# Mutations in an antibody Fv modelled against an Xre/MbcA/ParS-like antitoxin

The target is an antitoxin Xre/MbcA/ParS-like toxin-binding domain-containing protein from Pseudomonadota.

Target sequence: MEKNLAERRGVMALKGVNIPESVFHDQREYIKVVRHGIQGSVIKEAMIAMGVNRDVFLRLLDVDSSNLSKYYRRRLHRKDSEEVLDTLRVYREAVNVFGNVEVARDWLGTPINALSGSKPIDMFDTSEGRSLVRSILRKIEHGEFS

Starting Fv, numbered sequentially along each of VH and VL: VH: QVQLVQSGAEVKKPGSSVKVSCKASGGSIYDQFISWVRQAPGQGLEWMGWILLYYRATNYAQKFQGRVIITADESSNTAYMELNSLKSEDTAVYYCAKDLSFNDGGTIYFGRGAFDIWGQGTMVTVSS VL: DIVLTQTPLSLPVSLGDQASISCRSSQSLLDDKGDNLLHWYLQKPGQSPKLLIYKASNRASGVPDRFSGSGSGTDFTLKISRVEAEDLGVYFCSQGLRFYAITFGAGTKLELK

Folding the sequences together gives this model.
């Protein structure tokens, strides 16, 4: 029952995103998909699912505003595919911790002192930033913090 | 020891809103989970949501999504619950409650839904 | 949502009796740290609930040792070794495993025969 609920919540978090759910709880599938490269159309689907504007992905992919739409039409290289998938993984984790998409989105957009006044969503542009957000989510979930 | 004192009883018309306050003394709410729980007359307990200022996080029961807003003000050490679009079914006593916590080695551990301190309750009556 | 089913709904007793109240969960309340996130409260008429037992078996501060909690996973029991007048009221179990969806049992009224 608990595994099924977490899986259903992950599906709701990424509704409309063309990535198999197995990618998010099977490391072999994750590695396989990253190595193959994801379709660039996933970027646009991810923006819709996460409720974020282009700026998040411009910073994540380190691209100019005029070039992002070119990414939508091609298969992404391994490096960019991993950045996008890891971002989706952190977002999915936030939805699971809060149990609701709207609550998770609100929190991701709220400046917090633990991130030196940054919004959690603004930490997504680096692997270490995503790791910090995961750490805070874990602490909220377990009811332990210093 | 922490104490929670709530604002007084309210009588409201359907479609209006109510905002109940919960003032803490004897300790800060900054790093505590503060929940809101209601009880309709003759009924059981129903959790509405919690707030944690430390990470500026809130959470709401699905039933109340879109109608409830839980906030808190660190400087006044007060939590608030606002319930919008009131219906007669919202007639209830509304409680604020603090999750049990203890400090061990510089880490705060929580009971995770084990409410050890409760406010006195605020009766909200919704009638035309 | 995790459903908590309490039995019995009403428990008539004489003072000095042993009382036993059951709470059954629709799914396991055991977390990955080995804690059972099931809590017990007493609510006396006209009063706020009072925490008795947290995480299945830990007595809250100031709670007499005649109260004990046991159980794991889906089945939990609150026992009162010798009922006193101050113990009369409604007992609720609650779960915090789903901290975004905390739920309560319907209650068990402990009352005099």
């Amino acid at each position: 029952m608990e595994k099924n609920l977490a899986e259903r919540r992950g599906v709701m978090a990424l509704k409309g995103v063309n990535i198999p759910e197995s990618v998010f709880h099977d490391q072999r599938e994750y590695i396989k998909v990253v190595r193959h490269g994801i379709q660039g159309s996933v970027i646009k689907e991810a923006m819709i699912a996460m409720g974020v504007n282009r700026d998040v992905f411009l910073r994540l992919l380190d691209v100019d505003s005029s070039n992002l739409s070119k990414y939508y039409r091609r298969r992404l290289h391994r490096k960019d595919s991993e950045e996008v998938l890891d971002t989706l993984r952190v977002y999915r984790e936030a939805v699971n911790v809060f149990g609701n998409v709207e609550v998770a989105r609100d929190w991701l957009g709220t400046p917090i002192n633990a991130l030196s006044g940054s919004k959690p969503i603004d930490m997504f542009d680096t692997s270490e930033g995503r790791s910090l957000v995961r750490s805070i989510l874990r602490k909220i979930e377990h009811g332990e913090f210093s | 020891q922490v104490q929670l004192v709530q604002s007084g009883a309210e009588v409201k018309k359907p479609g209006s809103s109510v905002k109940v306050s919960c003032k803490a003394s004897g300790g800060s709410i900054y790093d505590q989970f503060i929940s809101w729980v209601r009880q309709a007359p003759g009924q059981g307990l129903e959790w509405m949501g919690w707030i944690l200022l430390y990470y500026r996080a809130t959470n709401y029961a699905q039933k109340f999504q879109g109608r409830v807003i839980i906030t808190a003000d660190e400087s006044s050490n007060t939590a608030y619950m606002e319930l919008n679009s009131l219906k007669s079914e919202d007639t209830a006593v509304y409680y604020c409650a603090k999750d049990l916590s203890f400090n061990d080695g510089g880490t705060i551990y929580f009971g995770r839904g084990a409410f050890d301190i409760w406010g006195q309750g605020t009766m909200v009556t919704v009638s035309s | 949502d995790i459903v908590l089913t309490q039995t019995p709904l009403s428990l008539p007793v004489s003072l000095g009796d042993q009382a036993s109240i059951s709470c059954r969960s629709s799914q396991s309340l055991l977390d990955d740290k080995g804690d059972n996130l099931l809590h017990w409260y007493l609510q006396k008429p006209g009063q706020s609930p009072k925490l008795l037992i947290y995480k299945a078996s830990n007595r809250a501060s100031g709670v007499p040792d005649r109260f004990s909690g046991s159980g794991s996973g889906t089945d939990f029991t609150l026992k009162i070794s010798r009922v006193e007048a101050e113990d009369l009221g409604v007992y609720f179990c609650s779960q915090g495993l789903r901290f975004y969806a905390i739920t309560f049992g319907a209650g068990t009224k402990l009352e005099l025969k």

All structures and changes in binding are predictions, not measurements.

## Trial 1: VH I108M + VL F99N

The pair is predicted to bind better than the starting design and becomes the current lead. In CDR-L3, VL F99 has no steady target contact, whereas asparagine hydrogen-bonds to target E141 and, through its backbone, to target R9. VH M108 in CDR-H3 keeps the backbone hydrogen bond to target F145. A small polar residue plausibly suits this charged patch, although neither mutation is tested alone.

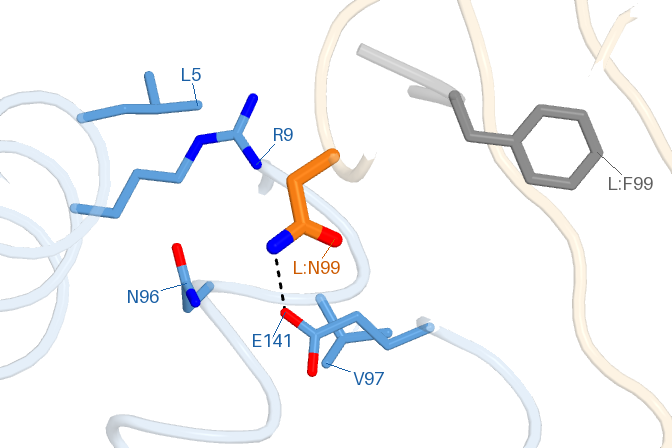
VL F99N near target R9 and E141 (blue), with the old side chain (gray) overlaid on the new pose and the new one in orange. Throughout, dashed lines are the polar contacts of just the one model drawn; the text follows the consensus of the predictions, so the two can differ.

## Trial 2: VH L52A + G106F + T107S

Predicted affinity is about the same, and the current lead stays. VH A52 still packs on target F145, and VH F106, like the glycine, only grazes target S146. VH S107 gains a hydrogen bond to target E144 while VL K33 loses its salt bridge to that residue, so the changes may cancel.

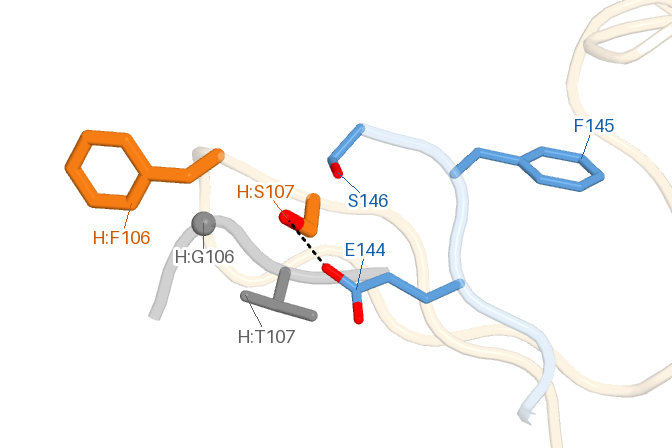
VH T107S and G106F beside target E144, F145 and S146.

## Trial 3: VH Y54I + G111E + VL A60F

This set comes out ahead in the prediction, and all three mutations are carried forward. In CDR-H2, VH I54 retains the packing on target F145 but lacks tyrosine's hydrogen bond to the target S146 backbone. The other two positions have no steady target contact before or after. VH N59 switches its hydrogen bond from the backbone of target V97 to that of F98, but the contacts do not clearly explain the gain.

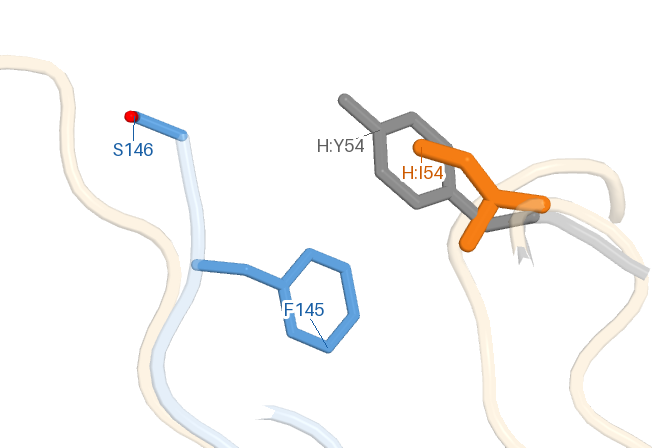
VH Y54I beside target F145 and S146.

## Trial 4: VH F110P + VL L97M

Predicted affinity falls, and both mutations are dropped. VH P110 still packs on target G143 and F145, but proline has no amide hydrogen, and the backbone hydrogen bond to G143 disappears. The VL K33 salt bridge also goes. VL 97 stays out of contact, so disturbed CDR-H3 backbone pairing is the likelier cause.

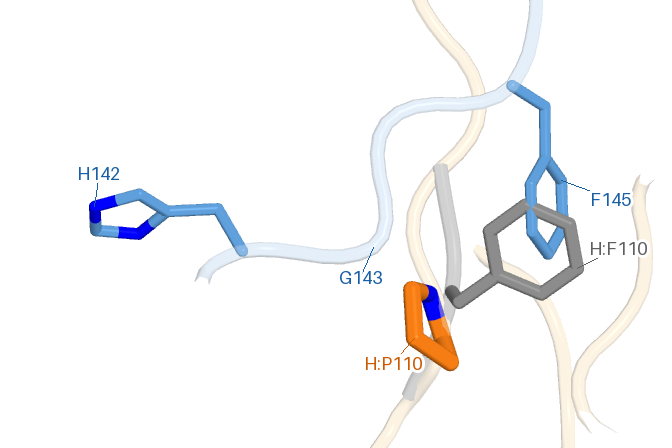
VH F110P beside target H142, G143 and F145.

## Trial 5: VH F33R + W50Q + VL Y100F

The variant is predicted to bind worse and is set aside. VH R33 in CDR-H1 loses phenylalanine's packing on target G143, and VH Q50 loses tryptophan's on target I140. VL F100 keeps target L5 and adds E2. Polar side chains probably cover the nonpolar I140 and G143 surface less well than aromatic rings.

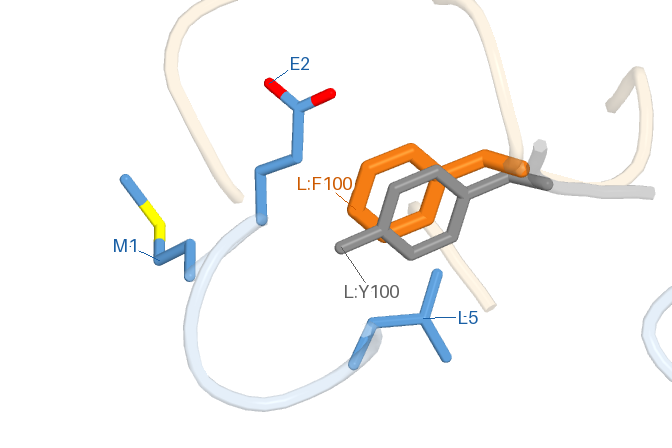
VL Y100F beside target M1, E2 and L5.

## Trial 6: VH R56V + A57L + VL R98Q

Predicted affinity falls sharply, and the current lead is retained. In the lead, VH R56 packs on target T110 and I112 and hydrogen-bonds to the P111 backbone, VH A57 sits against target F98 and I140, and VL R98 contacts target E141 and H142. The variant cannot be placed reliably on the target. Lost arginine contacts or crowding by leucine could each contribute.

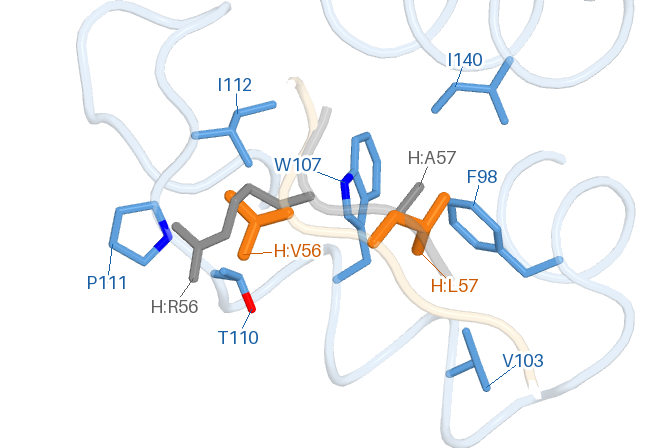
VH R56V and A57L with target F98, T110, P111, I112 and I140.

## Trial 7: VH Y30L + VL L97Y + R98N

These mutations come out behind in the prediction and are discarded. VH L30 cannot make tyrosine's hydrogen bond to target N113, and VL Y97 only brushes target K3. VL N98 loses arginine's contacts with target E141 and H142, and neighbouring VL N99 loses its hydrogen bonds too. Losing these polar contacts probably costs more than the new packing elsewhere returns.

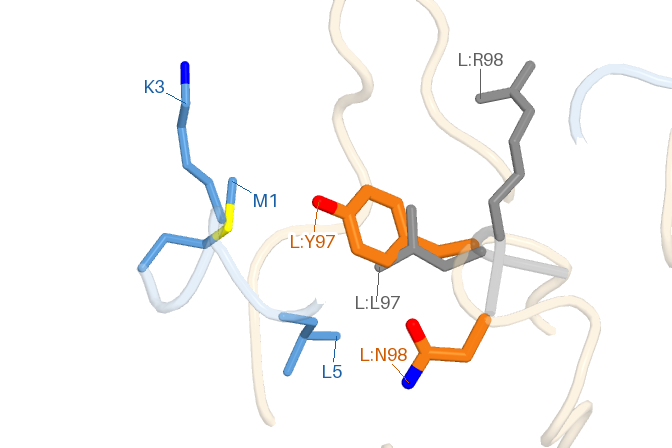
VL R98N and L97Y near target M1, K3 and L5, with the old binder overlaid on the new pose.

## Trial 8: VH F33T + M108I

The pair is predicted to bind worse, so the lead stands. VH T33 no longer packs on target G143, perhaps because it is too short. Restoring VH I108 preserves the backbone bond to target F145. The contacts point to position 33, but a contribution from methionine cannot be excluded.

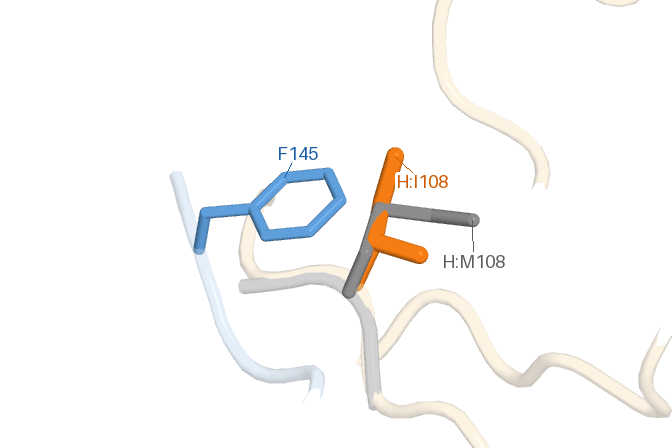
VH M108I beside target F145.

## Trial 9: VH T58V + VL Y100L

The prediction shows no clear change, and neither mutation is adopted. VH 58 only skims target F98 and V103 as either residue. VL L100 packs on target L5 as tyrosine does, suggesting that this nonpolar contact needs no aromatic ring.

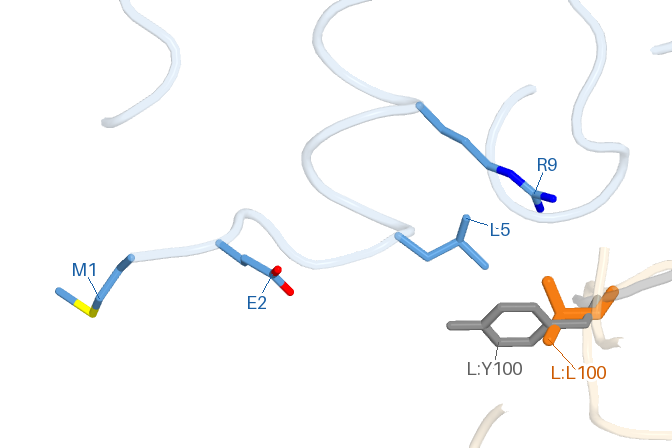
VL Y100L near target E2, L5 and R9.

## Trial 10: VH M108R + F110Y + VL N99Y

Predicted affinity drops, leaving the lead in place. VH R108 and Y110 keep their backbone bonds to target F145 and G143, respectively. VL Y99 loses asparagine's contacts with target R9 and E141, which may account for the decline, although VH F33 also shifts from target G143 to I140.

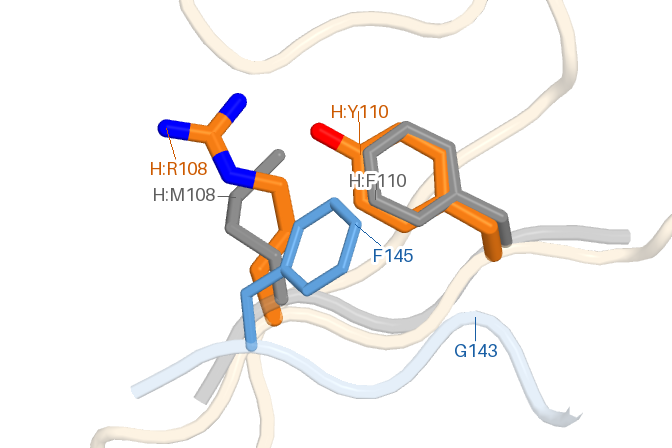
VH F110Y and M108R beside target G143 and F145.

## Trial 11: VH Y109A + VL K33R

This pair is predicted to bind about as well as the lead, which is kept. VH A109 gives up tyrosine's packing on target E144, while VL R33 in CDR-L1 preserves the salt bridge to it. The ring appears dispensable, and either positive side chain can pair with the glutamate.

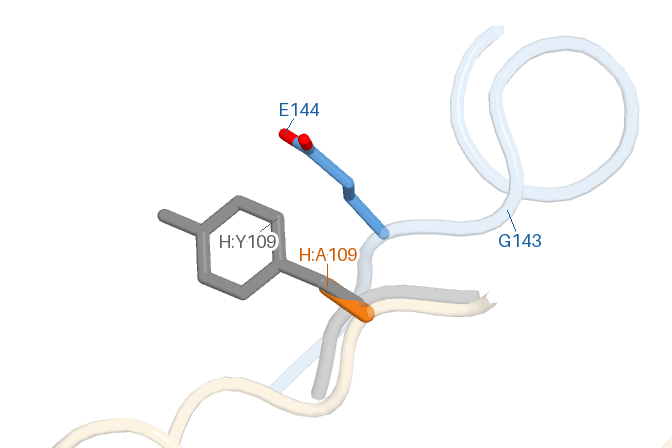
VH Y109A beside target G143 and E144.

## Trial 12: VH Y109R + VL R98H

The variant comes out level in the prediction and is not carried forward. VH R109 makes only marginal contact with target G143 and E144, forming no salt bridge. VL H98 packs on target H142 and hydrogen-bonds to the E141 backbone, apparently standing in for arginine.

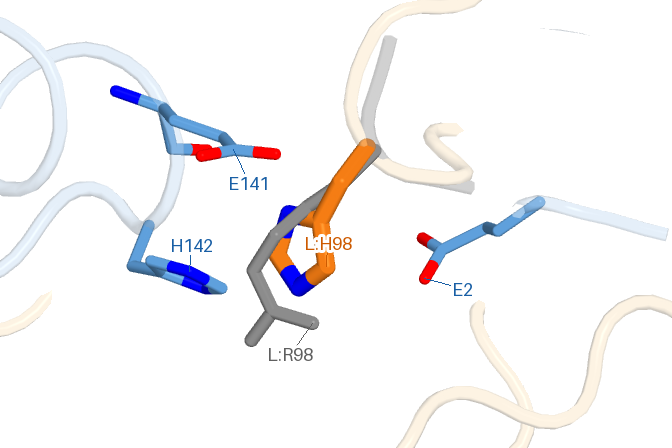
VL R98H near target E2, E141 and H142.

## Trial 13: VH L52I + VL L97G + Y100F

Binding is predicted to be worse, and the lead is unchanged. VH I52 still packs on target F145, VL 97 remains out of contact, and VL F100 adds target M1 to L5. VH F33 loses its packing on target G143, and glycine might loosen CDR-L3, but the mutated residues' own contacts offer no explanation.

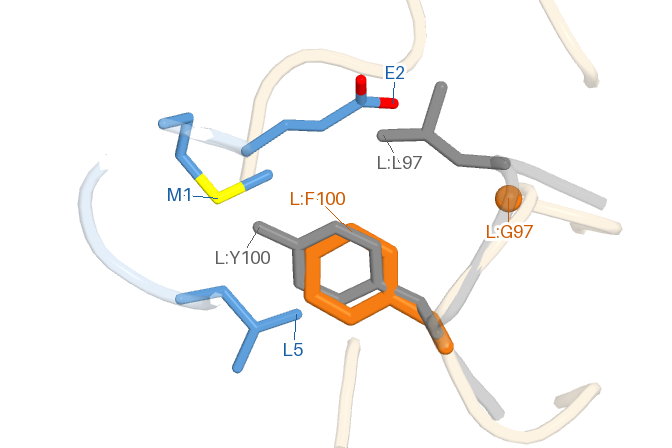
VL Y100F and L97G near target M1, E2 and L5.

## Trial 14: VH M108Q + E111G + VL N99G

This combination comes out behind in the prediction and is dropped. VH Q108 retains the backbone bond to target F145, and VH 111 still has no steady contact. VL G99 keeps the backbone bond to target R9 but has no side chain to engage E141. That loss is a plausible cause, though two new glycines could also make the loops more flexible.

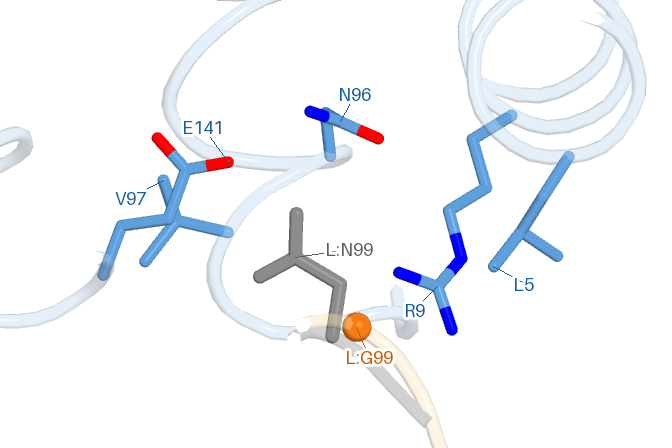
VL N99G near target R9 and E141.

## Trial 15: VH G106H + Y109L + VL N99W

Predicted affinity declines, so the lead remains. VH H106 only grazes target F145 and S146, and VH L109 still packs on target E144. VL W99 packs on target V97 and E141 and hydrogen-bonds to the V97 backbone, but loses asparagine's bonds to R9 and E141. Neighbouring CDR-L3 contacts shift, suggesting that the bulky ring fits poorly.

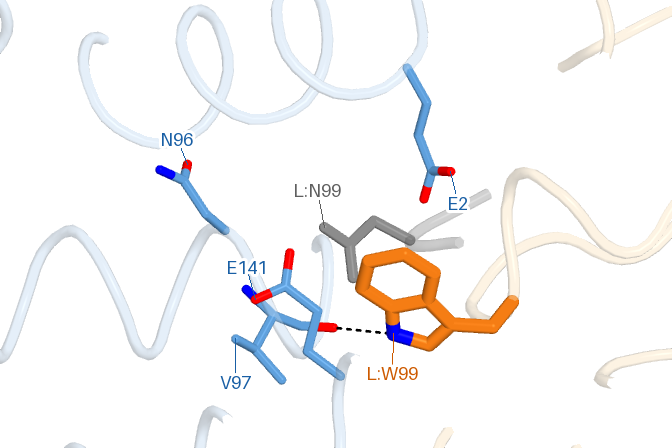
VL N99W near target V97 and E141, with the old binder overlaid on the new pose.

## Trial 16: VH F110Y + VL N99S

The pair is predicted to bind worse and is not adopted. VH Y110 reproduces phenylalanine's contacts with target G143 and F145. VL S99 keeps the backbone bond to target R9 but loses E141, probably because serine is too short. A cost from the added tyrosine hydroxyl remains possible.

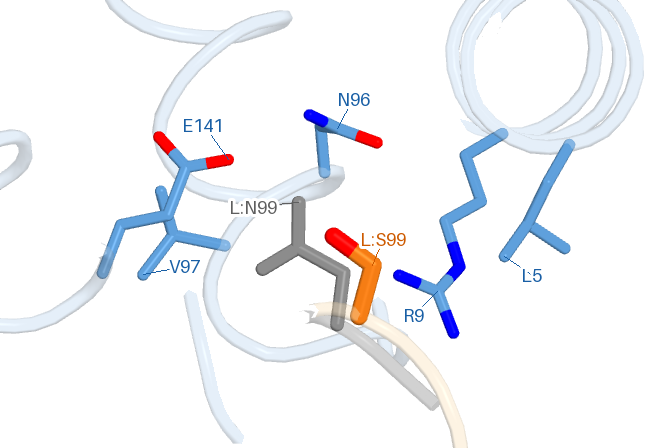
VL N99S near target R9 and E141.

## The best design and what the target favors

The best design is the lead from trial 3, carrying VH Y54I + I108M + G111E and VL A60F + F99N. It is predicted to bind far better than the starting Fv, and its interface is modelled with confidence.

Sequence: VH: QVQLVQSGAEVKKPGSSVKVSCKASGGSIYDQFISWVRQAPGQGLEWMGWILLIYRATNYAQKFQGRVIITADESSNTAYMELNSLKSEDTAVYYCAKDLSFNDGGTMYFERGAFDIWGQGTMVTVSS VL: DIVLTQTPLSLPVSLGDQASISCRSSQSLLDDKGDNLLHWYLQKPGQSPKLLIYKASNRFSGVPDRFSGSGSGTDFTLKISRVEAEDLGVYFCSQGLRNYAITFGAGTKLELK

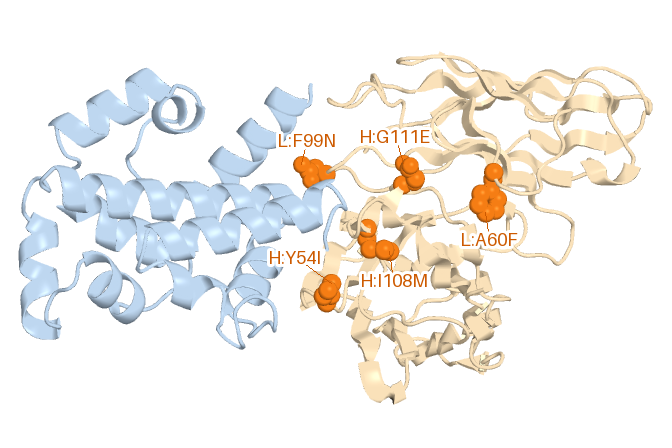
The whole complex, with the target in pale blue, the binder in pale orange and side chains that differ from the start as orange spheres.

The predictions favor nonpolar cover for target I140, G143 and F145, supplied by aromatic VH F33, W50, Y55 and F110 and aliphatic VH L52 and I54. VH 108 and 110 also pair their backbones with the target's C-terminal loop. Alongside this core, the modelled interface has a small VH A57 against target F98 and VH R56 along target T110 to I112.

On the polar side, the predictions favor asparagine at VL 99 for target R9 and E141, arginine or histidine at VL 98 for target E141 and H142, and a positive residue at VL 33 for target E144. VH Y30 adds a hydrogen bond to target N113. VH 109 appears tolerant, and VL 100 accepts leucine.

The predictions disfavor proline at VH 110, polar replacements for VH F33 and W50, very short or aromatic residues at VL 99, and above all VH R56V + A57L + VL R98Q. Because every trial combines mutations, these preferences for individual positions remain inferences.